Engineer: The target is a DUF7553 family protein from Haloarculaceae, possibly just one domain of it, and the binder is a 116-residue nanobody, numbered sequentially along its chain.

The target sequence is MASRLAIARDAVQTASERTDDPTVHEQCQSIVQALSGLAGEETLDDDVREGDRLEQLEHQLVKLGDQTDGVVQRQLSVARDNIDRFRQERAPDWESDSQ

The starting nanobody is EVQLVESGGGLVQAGGSLGLSCSASGLDIEFALNGWYRQAPGKQREFVARIGVSGRTNYADTVKGRFTISRDNAKNTVYLQMNSLKPEDTAVYYCSSDLLIESRYWGQGTLVTVSS

Predicted starting complex, target first:
Amino acid sequence: MASRLAIARDAVQTASERTDDPTVHEQCQSIVQALSGLAGEETLDDDVREGDRLEQLEHQLVKLGDQTDGVVQRQLSVARDNIDRFRQERAPDWESDSQ
Amino acid sequence: EVQLVESGGGLVQAGGSLGLSCSASGLDIEFALNGWYRQAPGKQREFVARIGVSGRTNYADTVKGRFTISRDNAKNTVYLQMNSLKPEDTAVYYCSSDLLIESRYWGQGTLVTVSS
């Protein structure tokens, strides 16, 4: 069905449609675009790892969540949760302790 | 306006060390993938090192164990410590900042010359 990245993208898209803050709207659209590239159409440079981009996205979502409330904040939390689970499903257990 | 300014380049003898800095303005490096690249005369630019938003690092095989990337988010500055330098490390070194939407910014470069 939908991948975790597609679910996250859809949640951020919903947040962008529900917010009345133009800055939050623009940042949500940027995240939607980045998630779309990761979810189905690879656009990463050869030297940029998927994991680094996912951490970058998650960091941005945390900051946006701190600036929002209500349904917007809840949708951003859904996106974070799905990105977190996507990363854990791809990382072997040994990765979590090696750093 | 986004600006990345490298400094610290110069002439050093093989086996020596050199520290590079990249000062950013117009963006917060905290939200970027920050890296160093280099270009020797007549060659394509190549990846040297990257530091992610969590502080995880990645290095080209040719520099592993000799170079260290780091950053200071409060000073908005990225660093490259280069040890055990070899003549083949001679190049113009560029810092980069890669924001979430494919907006990669580059500095002007700083020349590192390693003499035998």

Where is the site?

Analyst: It spans the target's helical stretches from Ser30 to Ala34 and Asp52 to Lys63, plus an acidic loop carrying Asp45 and Asp47. Every structure and binding effect here comes from computation, not experiment.

Engineer: Starting from that nanobody, what's the effect of Leu33Gln with Leu99Thr on binding?

Analyst: Negative, and strongly so in the prediction. Leu33 in CDR1 rests against the target's Asp52 and Gln56, while Leu99 in CDR3 makes a backbone hydrogen bond to its Arg53. The variant has no reliable placement, and either polar replacement could be responsible.

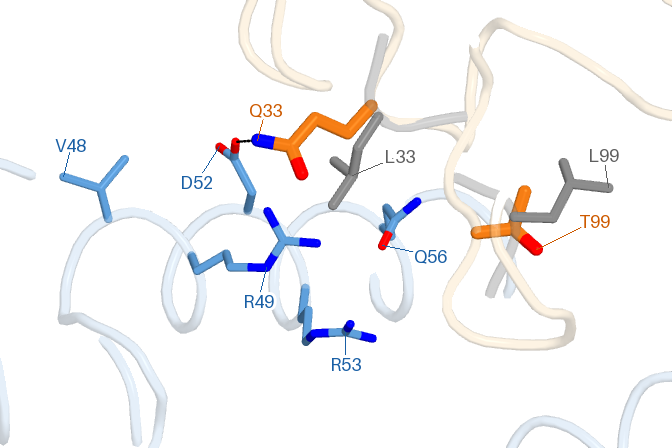
Leu33Gln and Leu99Thr near the target's Asp52, Arg53 and Gln56, with old side chains gray, new ones orange and target residues blue. Here and below, any dashes link polar atoms that lie close in one sampled model; the description keeps to bonds found in a majority of the models.

Engineer: Is a variant with Leu100Phe and Ile101Thr a stronger binder than the start, or a weaker one?

Analyst: A much weaker one, as modelled. In CDR3, Leu100 nestles against the target's Ala34, Gln56 and Leu57, and Ile101 against its Ser30 and Gln33. No convincing complex emerges. A bulky ring might crowd that space, but the two mutations aren't separated here.

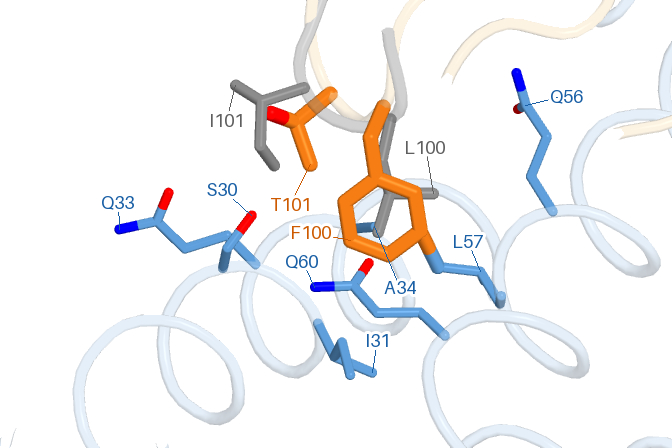
Leu100Phe and Ile101Thr with the target's Ser30, Gln33, Ala34, Gln56 and Leu57.

Engineer: Rate Phe31Tyr with Arg104Tyr as a modification to binding.

Analyst: Very harmful, the prediction says. Phe31 in CDR1 lies against the target's His59 and Lys63, and Arg104 in CDR3 forms salt bridges with its Asp45 and Asp47. Tyrosine cannot supply that positive charge, which may be why the docking becomes uncertain.

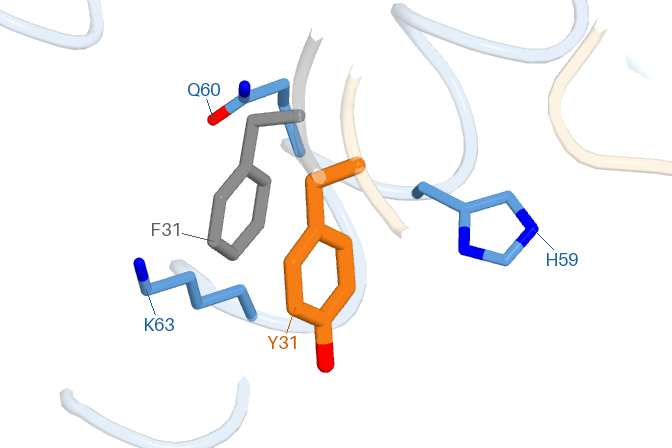
Phe31Tyr beside the target's His59, Gln60 and Lys63.

Engineer: Is Phe31Tyr with Ile101Thr an upgrade or a downgrade?

Analyst: A predicted upgrade, making this the current lead. Tyr31 keeps phenylalanine's backbone hydrogen bond to the target's Gln56 and its contact with His59 and Lys63, while the smaller Thr101 only grazes the target's Ser30. Those contacts don't explain the gain. Since both mutations are tolerated here, suspicion for the earlier losses falls on Leu100Phe and Arg104Tyr.

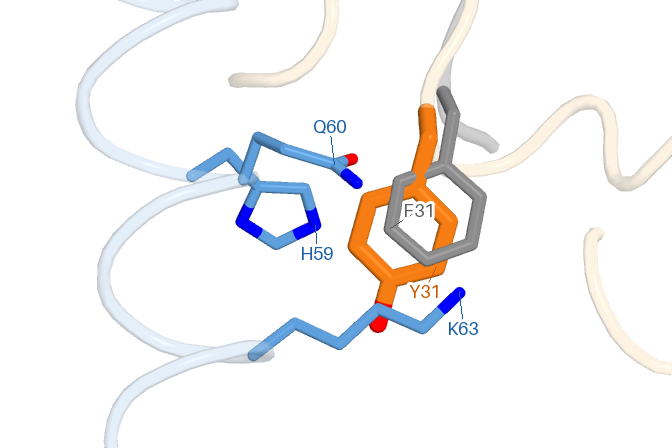
Phe31Tyr with the target's His59, Gln60 and Lys63.

Engineer: What effect does Leu100Ile have on that lead?

Analyst: A sharply negative one, by prediction. Leu100 sits against the target's Gln56, Leu57 and Gln60, and with isoleucine the nanobody finds no dependable position. Isoleucine is equally hydrophobic but branches closer to the backbone, which may not suit the loop as it stands.

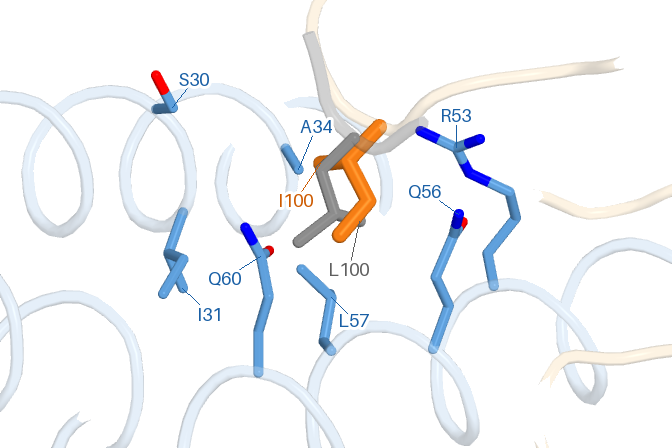
Leu100Ile among the target's Ala34, Gln56, Leu57 and Gln60.

Engineer: Does Arg50Val with Val53Gly give a stronger or a weaker binder than the current lead?

Analyst: A far weaker one is expected. In CDR2, Arg50 lies against the target's Asp47 and hydrogen-bonds to its backbone, while Val53 covers the target's Glu55, Gln56 and His59. Valine cannot make that side-chain bond, glycine offers almost no packing surface, and the modelled complex is unreliable.

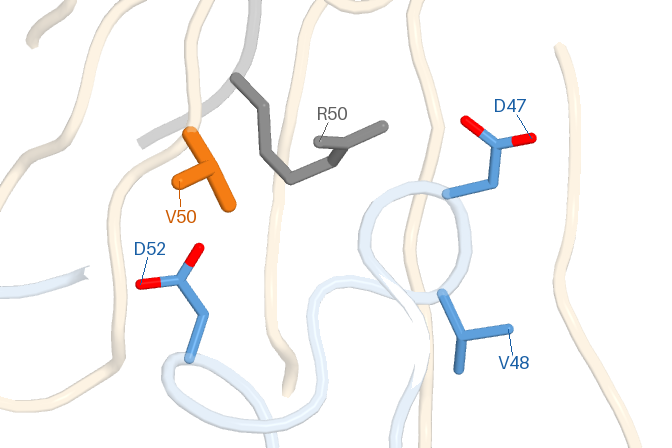
Arg50Val near the target's Asp47, Val48 and Asp52.

Engineer: How would you rate Glu30Gln?

Analyst: Most likely very harmful to predicted binding. Glu30 in CDR1 touches and hydrogen-bonds to the target's His59, and the variant has no clear docking. Glutamine keeps the size and can still hydrogen-bond, so I infer that the negative charge matters near His59 and Lys63.

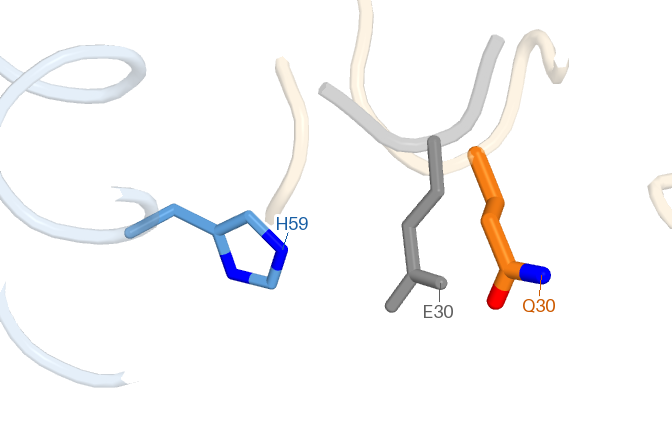
Glu30Gln beside the target's His59.

Engineer: Is Arg50Val alone an upgrade or a downgrade?

Analyst: A large computed downgrade. Even with Val53 retained, the nanobody fails to settle on the target. Losing Arg50 is therefore enough, probably because a short, neutral side chain cannot reach the target's Asp47 backbone or complement the surrounding acids.

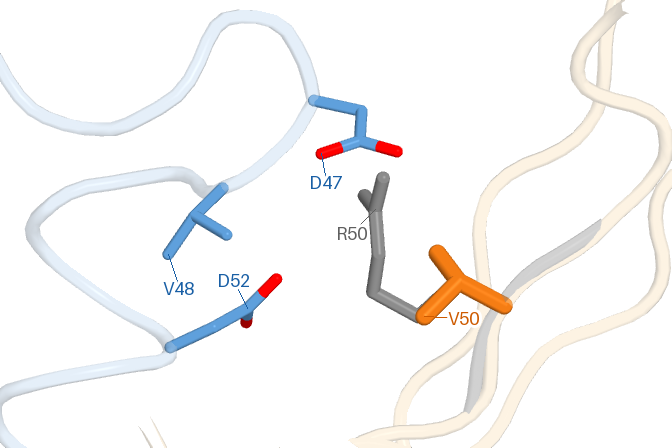
Arg50Val, overlaid on the earlier design's pose, near the target's Asp47, Val48 and Asp52.

Engineer: What's the effect of Glu30Leu with Leu33Asn?

Analyst: Negative, with a large predicted loss and no trustworthy placement. Leucine at 30 cannot hydrogen-bond to the target's His59, and asparagine at 33 offers less nonpolar surface to its Asp52 and Gln56. This echoes earlier losses involving both positions without isolating either.

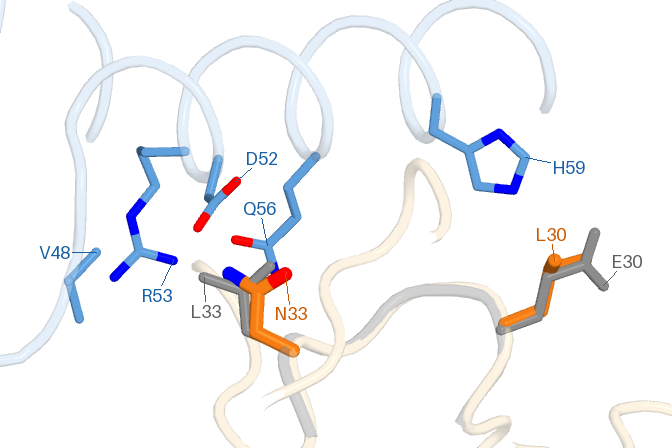
Glu30Leu and Leu33Asn, overlaid on the earlier design's pose, with the target's Asp52, Gln56 and His59.

Engineer: Which better describes Asp98Ile with Glu102Gly, both in CDR3: stronger than the current lead, or weaker?

Analyst: Stronger, as predicted, and it becomes the current lead. Ile98 gives up aspartate's salt bridge to the target's Arg53 but keeps the backbone hydrogen bond to its Gln56. Glu102 has no persistent contact, whereas Gly102 brushes Arg53. Elsewhere, the binder's Glu30 gains a salt bridge to the target's Lys63, Tyr31 reaches Gln60, and Leu100 reaches Ser30. Shedding negative charge near an acidic surface, or freeing the loop, may improve the seating, but neither mutation earns the credit alone.

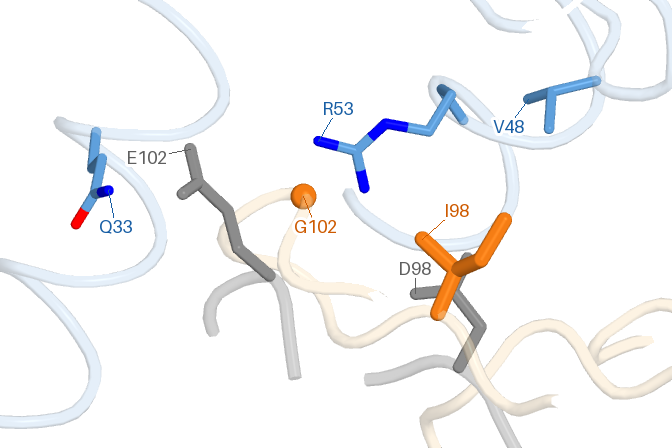
Asp98Ile and Glu102Gly with the target's Gln33, Val48 and Arg53.

Engineer: Rate Leu33Lys with Arg56Asn on this new lead.

Analyst: Very harmful, according to the prediction, which leaves the complex poorly defined. Lysine puts a charge where Leu33 meets the target's Asp52 and Gln56, and asparagine removes the salt bridge from the binder's Arg56, in CDR2, to the target's Glu55. Either could matter.

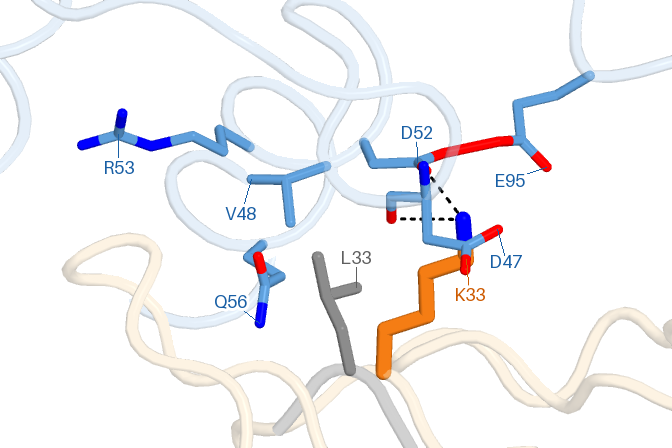
Leu33Lys near the target's Asp52, Arg53 and Gln56.

Engineer: And Leu100Ile in this background: upgrade or downgrade?

Analyst: An upgrade in predicted binding, so it joins the current lead. Ile100 keeps the backbone hydrogen bond to the target's Arg53 and the packing against Gln56 and Leu57. It loses leucine's contact with Ser30, Ile31, Ala34 and Gln60, and the binder's Glu30 loses its salt bridge, so contacts don't account for the gain. The same mutation fares badly before Ile98 and Gly102 arrive, suggesting that they change what the loop accommodates.

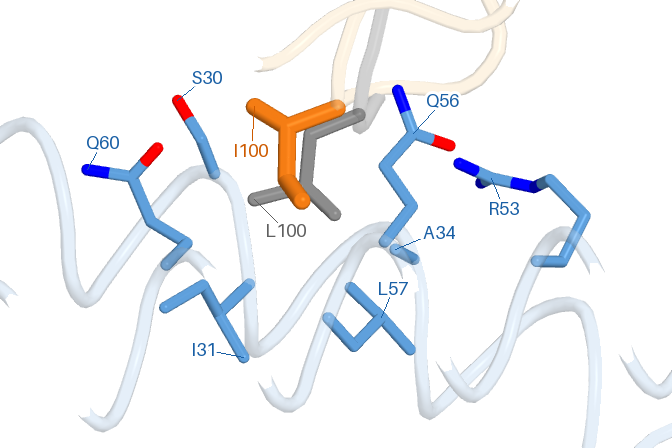
Leu100Ile among the target's Ser30, Ala34, Arg53, Gln56 and Leu57.

Engineer: What's the effect of Ile98Asp with Gly102Thr?

Analyst: Strongly negative, as computed. Asp98 restores the salt bridge to the target's Arg53, but Thr102 makes no lasting contact, and Ile100 loses its backbone hydrogen bond to Arg53. The loop's shape may matter more than that charge pair.

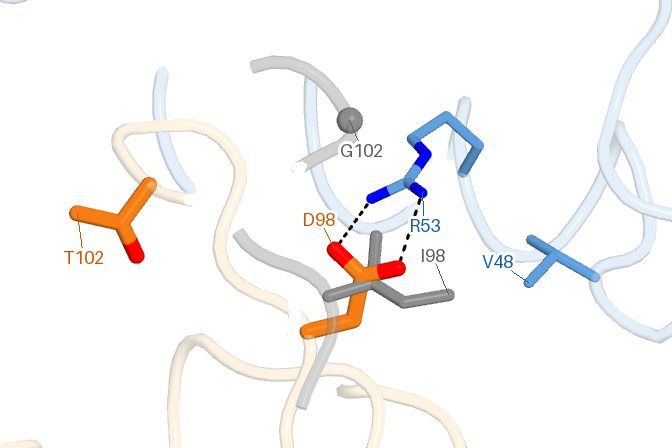
Ile98Asp and Gly102Thr near the target's Val48 and Arg53.

Engineer: Is the Leu33Phe and Leu99Tyr variant stronger or weaker than the current lead?

Analyst: Much weaker, in the model. Phe33 still meets the target's Asp52 and Gln56 but loses leucine's contact with Arg53. Tyr99 drops the backbone hydrogen bond to Arg53 and only skims Gln56. The binder's Arg50 also loses a salt bridge to Asp52. Although Glu30 regains the target's Lys63 and Ile100 reaches its Gln60, the larger rings may unseat the middle of the interface.

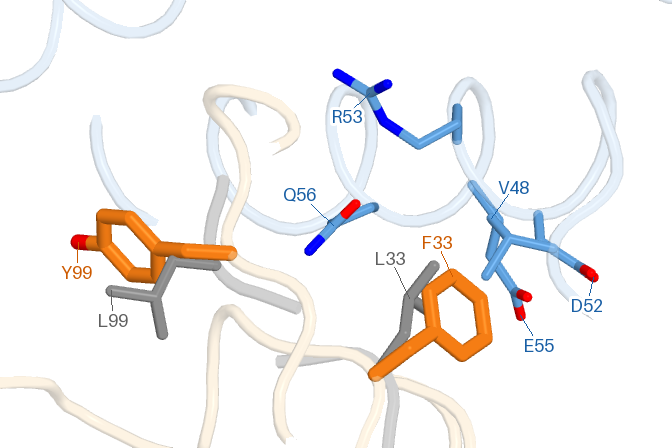
Leu33Phe and Leu99Tyr with the target's Asp52, Arg53 and Gln56.

Engineer: How do you rate Tyr31Leu with Leu99Tyr?

Analyst: Most likely very harmful, on the computed evidence. Leu31 keeps the backbone bond to the target's Gln56 and contact with Gln60 and Lys63, but leaves His59. Tyr99's backbone bond goes to Gln56 instead of Arg53. Glu30 and Ile100 make the same gains as in the previous variant, again without rescuing it. Leu99Tyr is the shared suspect, though it isn't isolated.

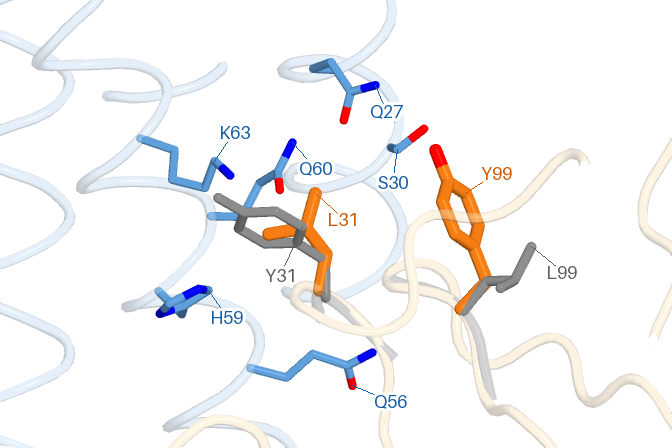
Tyr31Leu and Leu99Tyr with the target's Gln56, His59, Gln60 and Lys63.

Engineer: Is Asn58His an upgrade or a downgrade?

Analyst: Neither; it's a predicted sideways move, and the current lead stays. Asn58 in CDR2 hydrogen-bonds to the target's Arg49, which histidine only brushes. That bond seems to contribute little.

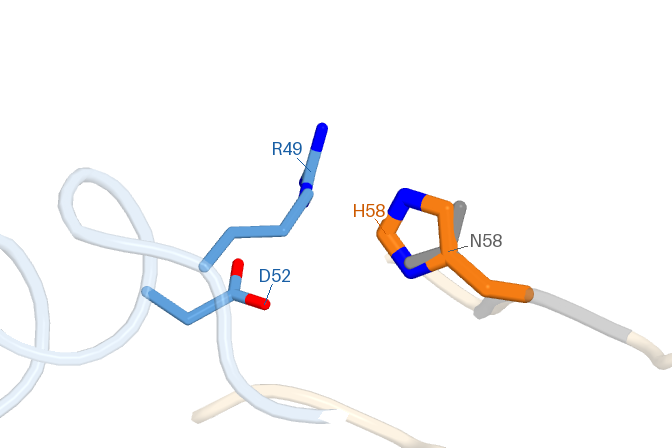
Asn58His near the target's Arg49 and Asp52.

Engineer: Which design comes out best overall?

Analyst: The one carrying Phe31Tyr, Asp98Ile, Leu100Ile, Ile101Thr and Glu102Gly. It is predicted to bind far better than the start, with moderate confidence in the interface.

Its sequence is EVQLVESGGGLVQAGGSLGLSCSASGLDIEYALNGWYRQAPGKQREFVARIGVSGRTNYADTVKGRFTISRDNAKNTVYLQMNSLKPEDTAVYYCSSILITGSRYWGQGTLVTVSS

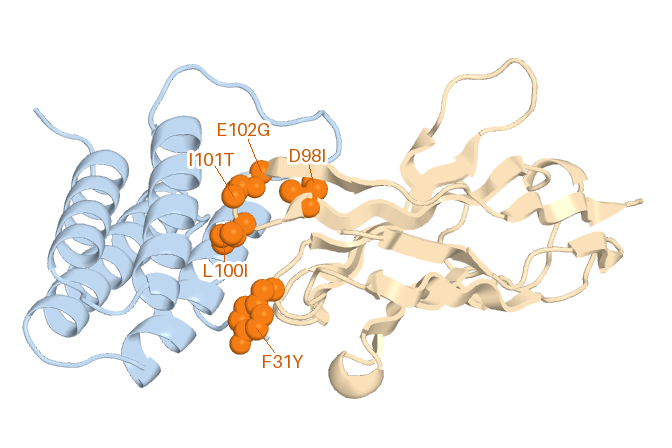
The final complex, with the target pale blue, the binder pale orange and side chains that differ from the start as orange spheres.

Engineer: So what does this target want from a binder?

Analyst: The predictions favor positive charge facing its acids: the binder's Arg50 at Asp47 and Asp52, and probably Arg104 at Asp45 and Asp47. Arg56 also pairs with the target's Glu55, and framework Tyr37 and Phe47 flank its Asp47. Toward the target's His59 and Lys63, they favor an acidic Glu30 and an aromatic Tyr31.

In between, they favor aliphatic side chains at binder positions 33, 53 and 98 to 100, with the CDR3 backbone hydrogen-bonding to the target's Arg53 and Gln56. Ile100 is favored only alongside Ile98 and Gly102, while threonine serves at 101 and position 58 tolerates histidine.

They argue against neutralizing Glu30 or Arg50 and, from paired mutations only, against polar residues at 33, rings at 33, 99 or 100, and restoring Asp98 for the sake of its salt bridge.